# Changing a nanobody against a carrier domain-containing protein

The target is a carrier domain-containing protein from Caulobacteraceae, or possibly one domain of it.

Target sequence: MIAEQRRAACDPRIDGIVQGLLAKRGRPAVTDLDQDLNEAGLTSVDMVNLMLAVEGEFDIEIPAALMKPEHFRTLRAIEALVAKVTAA

Starting nanobody, numbered sequentially: QVQLVETGGGSVQAGDSLTLSCAASERTSIGIVIGWYRQVPGKEREPVAALEVWVGKRNYADSVEGRFTISRDNAKNTMYLRMSSLKPEDTAVYYCAADVLPPSRRQEDYWGQGTQVTVSS

Predicted starting complex, target first:
């Protein structure tokens, strides 16, 4: 196991959703908050399922204007999106 | 009520090119996978080309790979199938289809009415 100082900032709920989808695809865990999740092996259906899982986990409704691939491309982007929606 | 309308079908000679268009009525649904199917009378509809919208991956049937190209113009909410080096066996009714996520969060599939492509030898 490699110590990940920057990974300590990732919300465990978001991390769990993403790693679960990667594991379903037989893909390695993502440890870098800025790694492109498309390049990590998620499909377009996985990205939509990720969005829905985030809505359920945080009890939020993501506005249509924010339902864009760029907001879900990395762990950091997803955390920023959740923070933005919950602050509103 | 997303409506998909295909245009661009017609009759051409073997070796010709043809581009199909599929325009969607603009609504709040988000595309997940969009694509083209074709059907020869008496056979089941078969996939031709698909675009995974969120990851940008394109997939093609073996019989059309290298000859057909799927693309999308996001600003016009329109997708295209560029068909080159057409063969008589490409003769079929071509359907556009979209798998979408509407505001209800229940994934839905929509289909166009189809457009005839006829390739003469």
């Amino acid at each position: 196991m490699i110590a990940e100082q920057r990974r300590a900032a990732c919300d465990p709920r978001i991390d769990g959703i993403v790693q679960g989808l990667l594991a379903k695809r037989g893909r390695p865990a993502v440890t870098d908050l800025d790694q492109d999740l498309n390049e990590a092996g998620l499909t377009s259906v996985d990205m939509v399922n990720l969005m829905l899982a985030v809505e359920g986990e945080f009890d939020i409704e993501i506005p249509a204007a924010l339902m864009k691939p760029e907001h879900f491309r990395t762990l950091r982007a997803i955390e920023a999106l959740v923070a933005k929606v919950t602050a509103a | 009520q997303v409506q998909l309308v295909e245009t661009g079908g017609g009759s051409v000679q073997a070796g010709d090119s043809l581009t199909l268009s599929c325009a969607a009525s603009e609504r709040t649904s988000i595309g997940i996978v969009i694509g083209w199917y074709r059907q020869v009378p008496g056979k089941e509809r078969e996939p031709v080309a698909a675009l995974e919208v969120w990851v940008g991956k394109r997939n093609y049937a073996d019989s059309v790979e290298g000859r057909f190209t799927i693309s999308r113009d996001n600003a016009k909410n329109t997708m295209y199938l560029r068909m080159s080096s057409l063969k008589p066996e490409d003769t079929a009714v071509y359907y556009c289809a979209a798998d979408v996520l509407p505001p209800s969060r229940r994934q839905e599939d929509y289909w166009g009415q189809g457009t005839q492509v006829t390739v003469s030898s």

All structures and binding outcomes here are computed, not measured.

## Step 1: aspartate 99 to leucine, glutamine 107 to isoleucine, aspartate 109 to leucine

These changes replace polar residues in the binder's CDR3 loop, none in steady contact with the target. The variant ranks better and becomes the incumbent, the design on which changes are made. Leu99 grazes target Val45, Ile107 grazes target Val48 and Asn49, and Leu109 makes no lasting contact. Binder Val53 loses its backbone hydrogen bond to target Ser44. Less charge near the target's valines may help, but no single change can be credited.

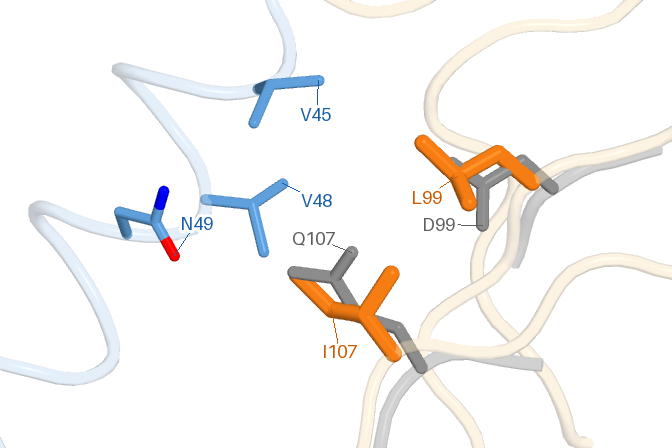
Glutamine 107 to isoleucine and aspartate 99 to leucine (old gray, new orange), with target Val45, Val48 and Asn49 (blue). These views use one predicted model apiece and draw its polar contacts as dashes; a bond that most other predictions lack is treated as absent in the text.

## Step 2: isoleucine 30 to phenylalanine, glutamate 52 to lysine, tryptophan 54 to phenylalanine

In CDR1, Ile30 rests on target Met67. In CDR2, Glu52 hydrogen-bonds to target Ser44's backbone. Trp54 bonds to that serine through its own backbone and lies against target Ser44, Met47, Val48, Met67, Lys68, Pro69 and Phe72.

The variant ranks far worse and is dropped. The model cannot place it reliably; a smaller ring and a reversed charge are both plausible causes.

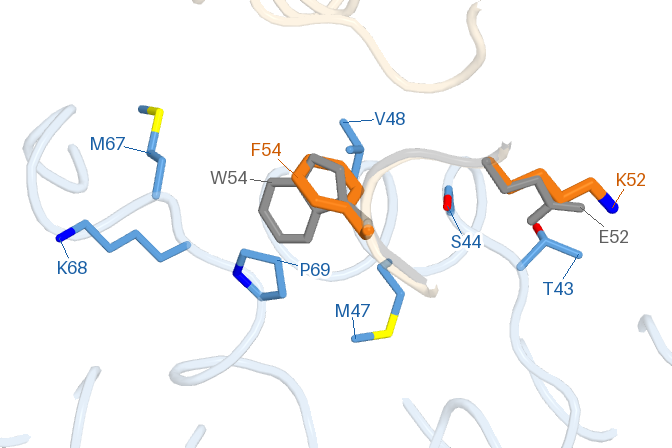
Tryptophan 54 to phenylalanine and glutamate 52 to lysine, overlaid on the incumbent's pose near target Ser44, Met47 and Met67.

## Step 3: valine 55 to threonine, leucine 99 to phenylalanine

Val55 in CDR2 touches target Asn38 and Thr43, and its backbone bonds to target Ser44; Leu99 brushes target Val45. The modelled interface deteriorates sharply, so the incumbent stays. Thr55 keeps valine's contacts, while Phe99 has no steady partner. That small loss hardly explains the result.

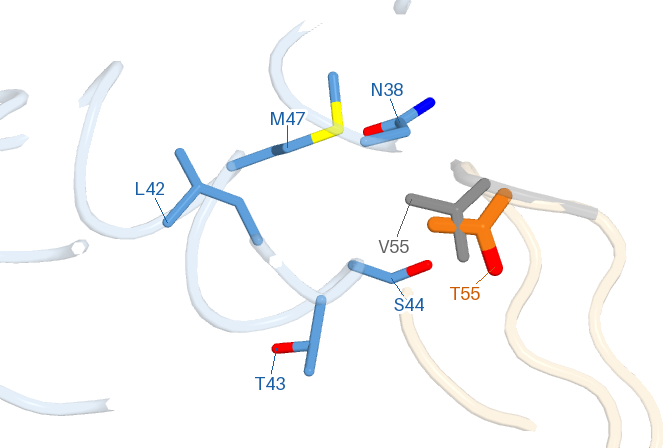
Valine 55 to threonine, beside target Asn38, Thr43 and Ser44.

## Step 4: isoleucine 32 to valine

Ile32 in CDR1 sits against target Ser44, Val45 and Val48. Shortening it ranks worse and is not kept. Valine reaches the same residues but, being one carbon smaller, probably fills the space less well.

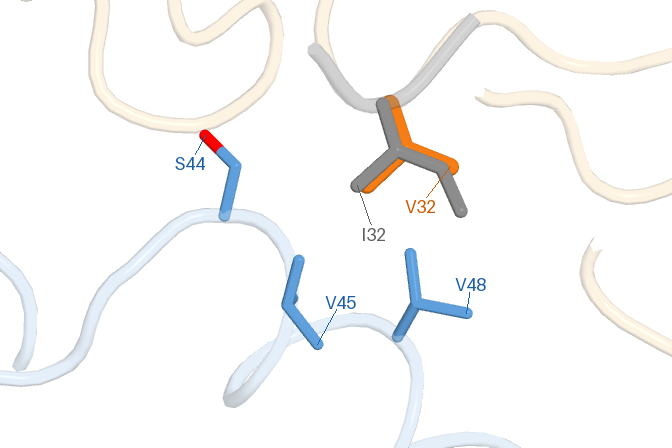
Isoleucine 32 to valine, against target Ser44, Val45 and Val48.

## Step 5: threonine 28 to serine

Thr28 in CDR1 has no steady target partner. The change is predicted to be neutral, and the incumbent stays. Serine also makes no lasting contact, suggesting that the lost methyl group matters little.

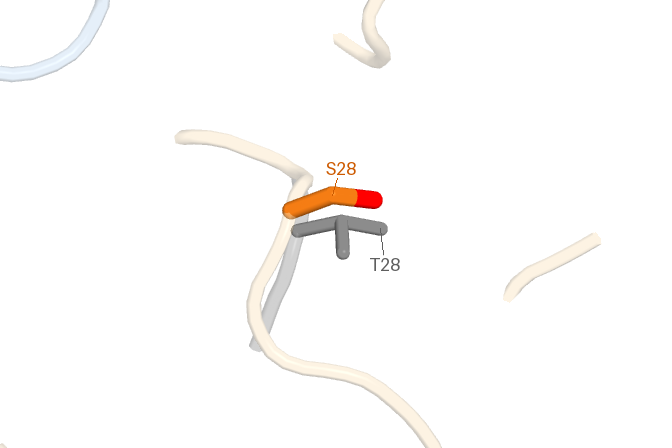
Threonine 28 to serine, with no target residue close enough to draw.

## Step 6: glutamate 52 to arginine, valine 55 to proline, arginine 105 to tyrosine

Binder Glu52 and Val55 both hydrogen-bond to target Ser44. Arg105 in CDR3 lies against target Leu52 and Glu55, forms a salt bridge with the latter, and bonds to target Ile62's backbone.

By the model, this variant is far less likely to bind, and it is discarded. No dependable pose emerges. Tyrosine cannot form the salt bridge, proline lacks a backbone NH, and position 52 reverses charge; any of these might contribute.

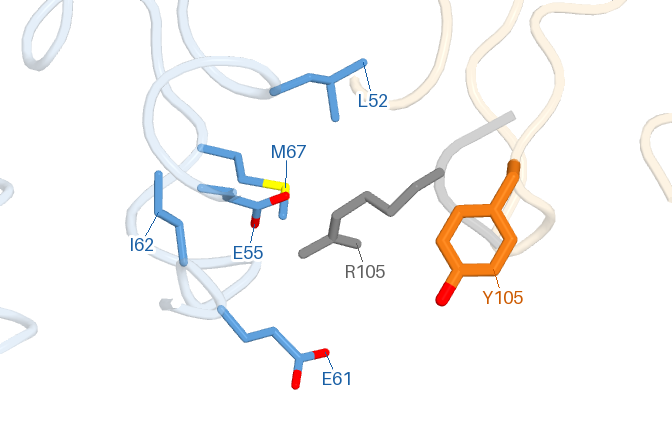
Arginine 105 to tyrosine, overlaid on the incumbent's pose near target Leu52, Glu55 and Ile62.

## Step 7: isoleucine 30 to valine, isoleucine 32 to tryptophan, leucine 101 to lysine

Ile30 meets target Met67, Ile32 meets target Ser44, Val45 and Val48, and CDR3's Leu101 covers target Val48 and Leu52. The combination is predicted to be strongly deleterious and is dropped. Its placement is uncertain. Tryptophan may crowd position 32, though its effect is not isolated.

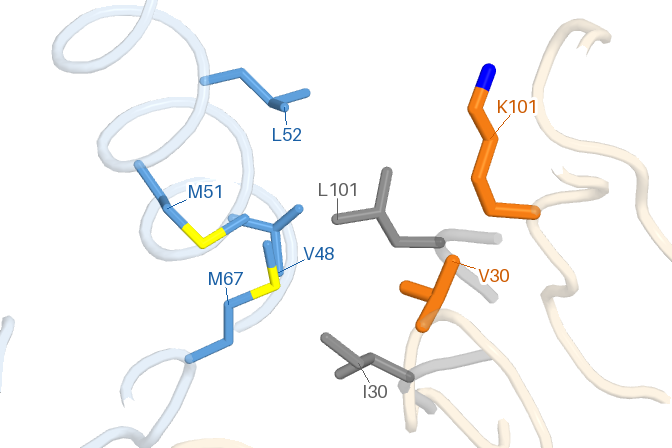
Leucine 101 to lysine and isoleucine 30 to valine, overlaid on the incumbent's pose near target Val48, Leu52 and Met67.

## Step 8: glutamate 52 to methionine

Binder Glu52 accepts a hydrogen bond from target Ser44's backbone. With methionine the design ranks far worse, so glutamate stays. Met52 only skims the serine, and losing the hydrogen bond is a likely cost.

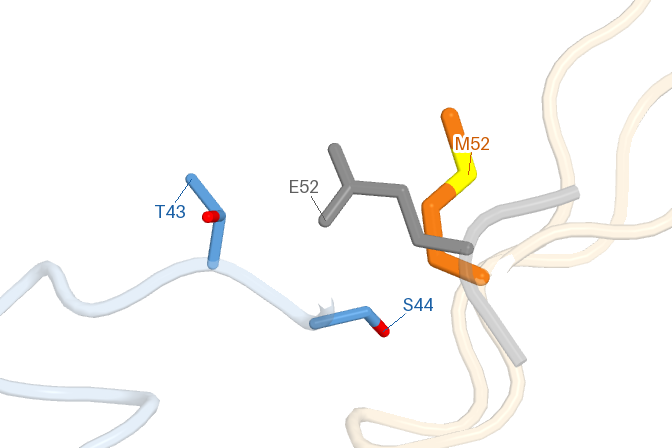
Glutamate 52 to methionine, beside target Thr43 and Ser44.

## Step 9: isoleucine 30 to leucine, leucine 101 to phenylalanine, arginine 105 to isoleucine

Ile30 contacts target Met67, Leu101 contacts target Val48 and Leu52, and Arg105 engages target Leu52, Glu55 and Ile62. The variant ranks far worse and is set aside. The model finds no trustworthy arrangement. Isoleucine cannot supply arginine's polar bonds, and the other changes may disturb the fit.

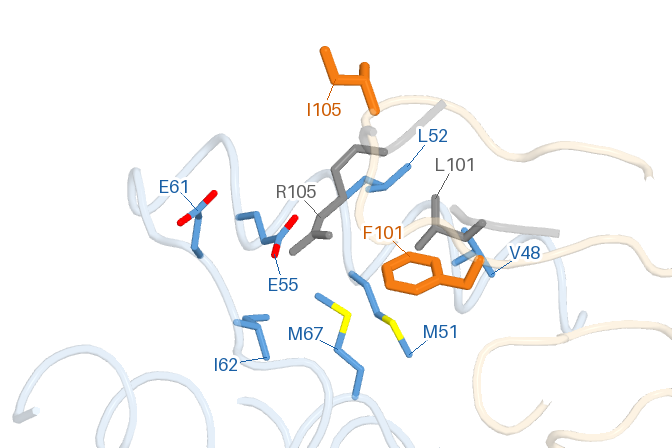
Leucine 101 to phenylalanine and arginine 105 to isoleucine, with target Val48, Leu52, Glu55 and Ile62.

## Step 10: leucine 101 to isoleucine

Binder Leu101 lies on target Val48 and Leu52. With its isomer, the modelled interface deteriorates greatly, and leucine stays. Ile101 touches the same residues, and binder Arg105 adds contact with target Met67. The contacts do not explain the drop; branching nearer the backbone may strain the loop.

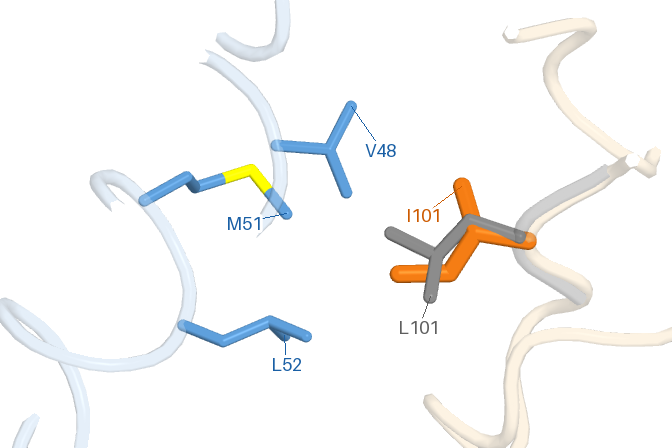
Leucine 101 to isoleucine, near target Val48, Met51 and Leu52.

## Step 11: leucine 101 to lysine

A positive side chain replaces the binder leucine covering target Val48 and Leu52. The variant ranks about the same and does not displace the incumbent. The pose differs: Lys101 forms a salt bridge with target Glu61, bonds to target Ile62's backbone, and touches target Pro63, Ala64 and Met67. These contacts may offset the lost hydrophobic ones.

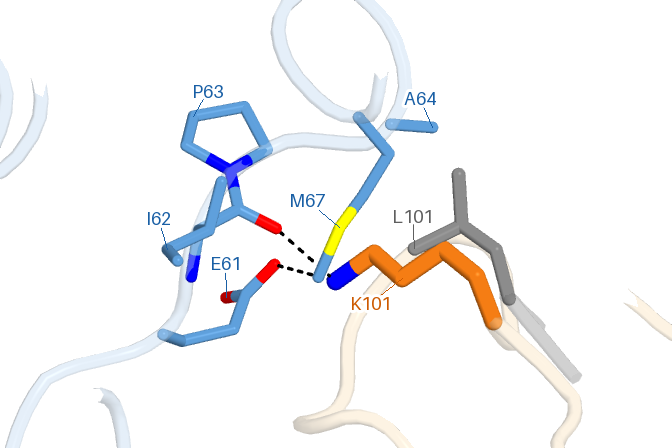
Leucine 101 to lysine, with the old binder overlaid on the new pose near target Glu61, Ile62 and Met67.

## Step 12: isoleucine 32 to leucine, glutamate 52 to lysine, leucine 101 to isoleucine

Binder Ile32 and Leu101 both touch target Val48, while Glu52 bonds to target Ser44. Binding is far less likely by the model, and the incumbent stands. No reliable pose is found. Ile101 is already unfavorable alone, and lysine's inability to accept glutamate's hydrogen bond may add to that.

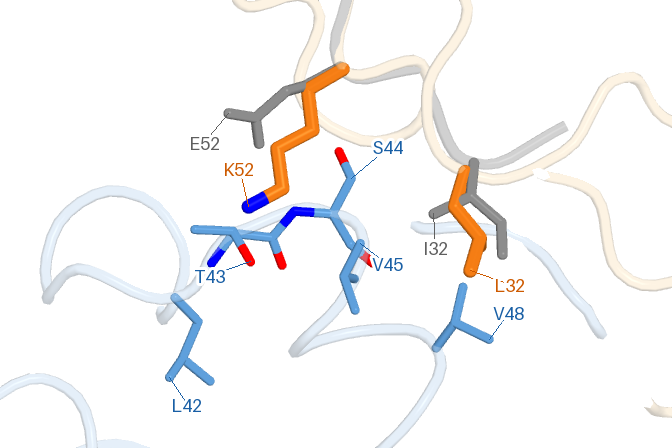
Isoleucine 32 to leucine and glutamate 52 to lysine, overlaid on the incumbent's pose near target Ser44, Val45 and Val48.

## Step 13: glycine 31 to proline, glycine 56 to aspartate

Neither Gly31 in CDR1 nor Gly56 in CDR2 steadily touches the target. The modelled interface improves, giving a new incumbent. The replacements make no steady contact either, but binder Val53 regains its backbone hydrogen bond to target Ser44. Replacing flexible glycines may settle the loops, through either change or both.

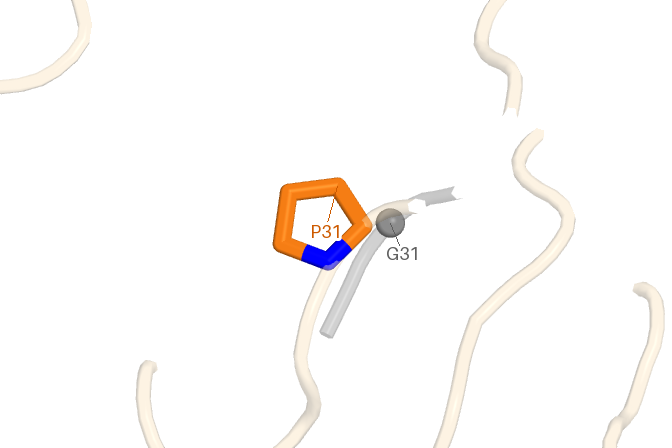
Glycine 31 to proline, with no target residue in drawing range.

## Step 14: proline 102 to leucine

Pro102 in CDR3 has no lasting target contact. The change is predicted to be beneficial and is carried forward. Leu102 likewise lacks a partner, but binder Trp54 now also reaches target Met51. The benefit seems indirect, perhaps from freeing the backbone beside Leu101.

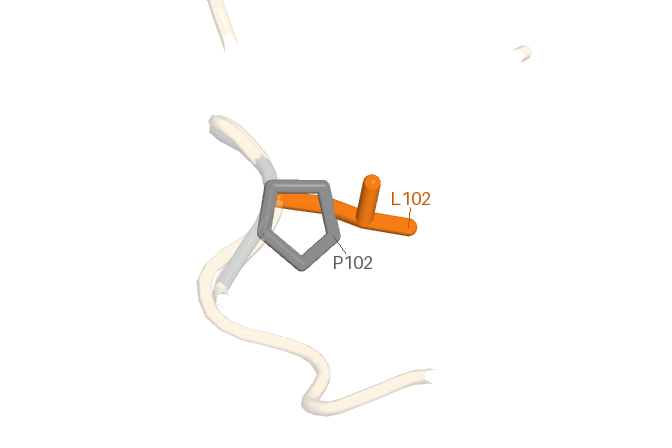
Proline 102 to leucine, with no target residue near enough to show.

## Step 15: leucine 101 to aspartate

A short acid replaces binder Leu101, which rests on target Val48 and Leu52. The result ranks far worse and is rejected. The pose changes, leaving Asp101 without steady contact. Aspartate probably suits neither the hydrophobic patch nor target Glu61, lysine's alternative partner.

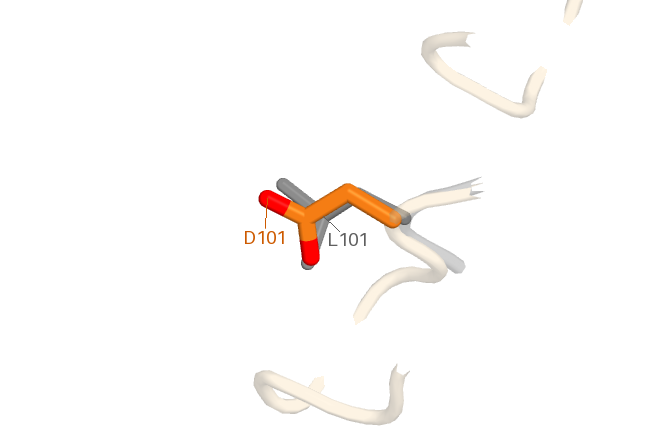
Leucine 101 to aspartate, with the old binder overlaid on the new pose and no target residue close enough to draw.

## Step 16: glutamate 52 to aspartate, isoleucine 107 to asparagine

Binder Glu52 bonds to target Ser44's backbone, and Ile107 lightly touches target Val48 and Asn49. The pair is predicted to be strongly deleterious and is not adopted. Asp52 keeps that bond and adds further bonding and packing with the serine. Asn107 grazes only target Val48, and binder Trp54 loses target Met51. A shorter acid may pull CDR2 out of position, or position 107 may favor a hydrophobic residue.

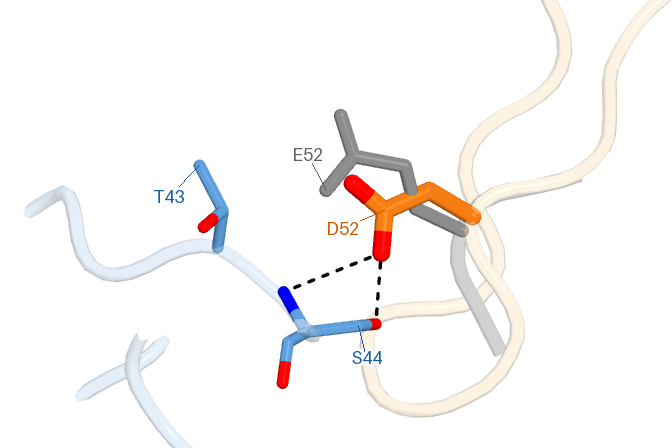
Glutamate 52 to aspartate, beside target Thr43 and Ser44.

## What the predictions favor

The best design combines steps 1, 13 and 14. It ranks far better than the start, with a confidently predicted interface.

Final sequence: QVQLVETGGGSVQAGDSLTLSCAASERTSIPIVIGWYRQVPGKEREPVAALEVWVDKRNYADSVEGRFTISRDNAKNTMYLRMSSLKPEDTAVYYCAALVLLPSRRIELYWGQGTQVTVSS

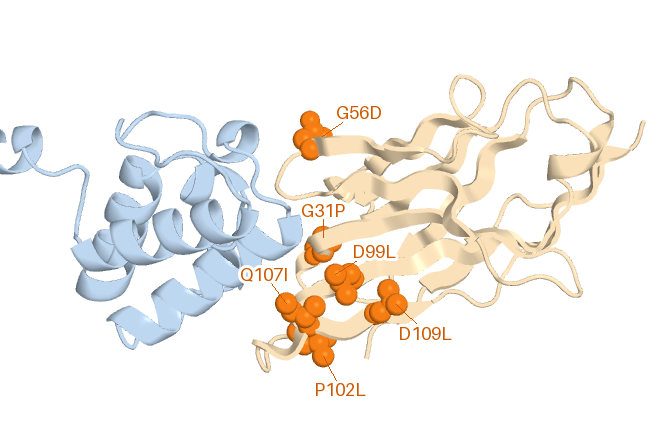
The final complex, target pale blue and binder pale orange, with side chains that differ from the start as orange spheres.

The predictions favor preserving the original contact residues and adjusting their neighbors. In CDR2, the large aromatic Trp54 covers a mostly hydrophobic target surface including Met47, Val48, Met51, Met67 and Phe72. The binder's Glu52 carboxylate and the backbone of residues 53 to 55 hold target Ser44.

Around these, aliphatic binder residues supply packing: Ile30 on target Met67, Ile32 on target Val45 and Val48, and Leu101 on target Val48 and Leu52. Binder Arg105 offers a positive charge to target Glu55. Binder positions 30, 54, 55 and 105 change only in combinations, so their individual requirements are less certain.

The model disfavors valine at binder position 32, methionine at 52, and isoleucine or aspartate at 101, where lysine is tolerated in another pose. Replacing several core contact residues together consistently ranks far worse. The predicted gains come from the margins: a more hydrophobic CDR3 and substitutions that may reshape the loops.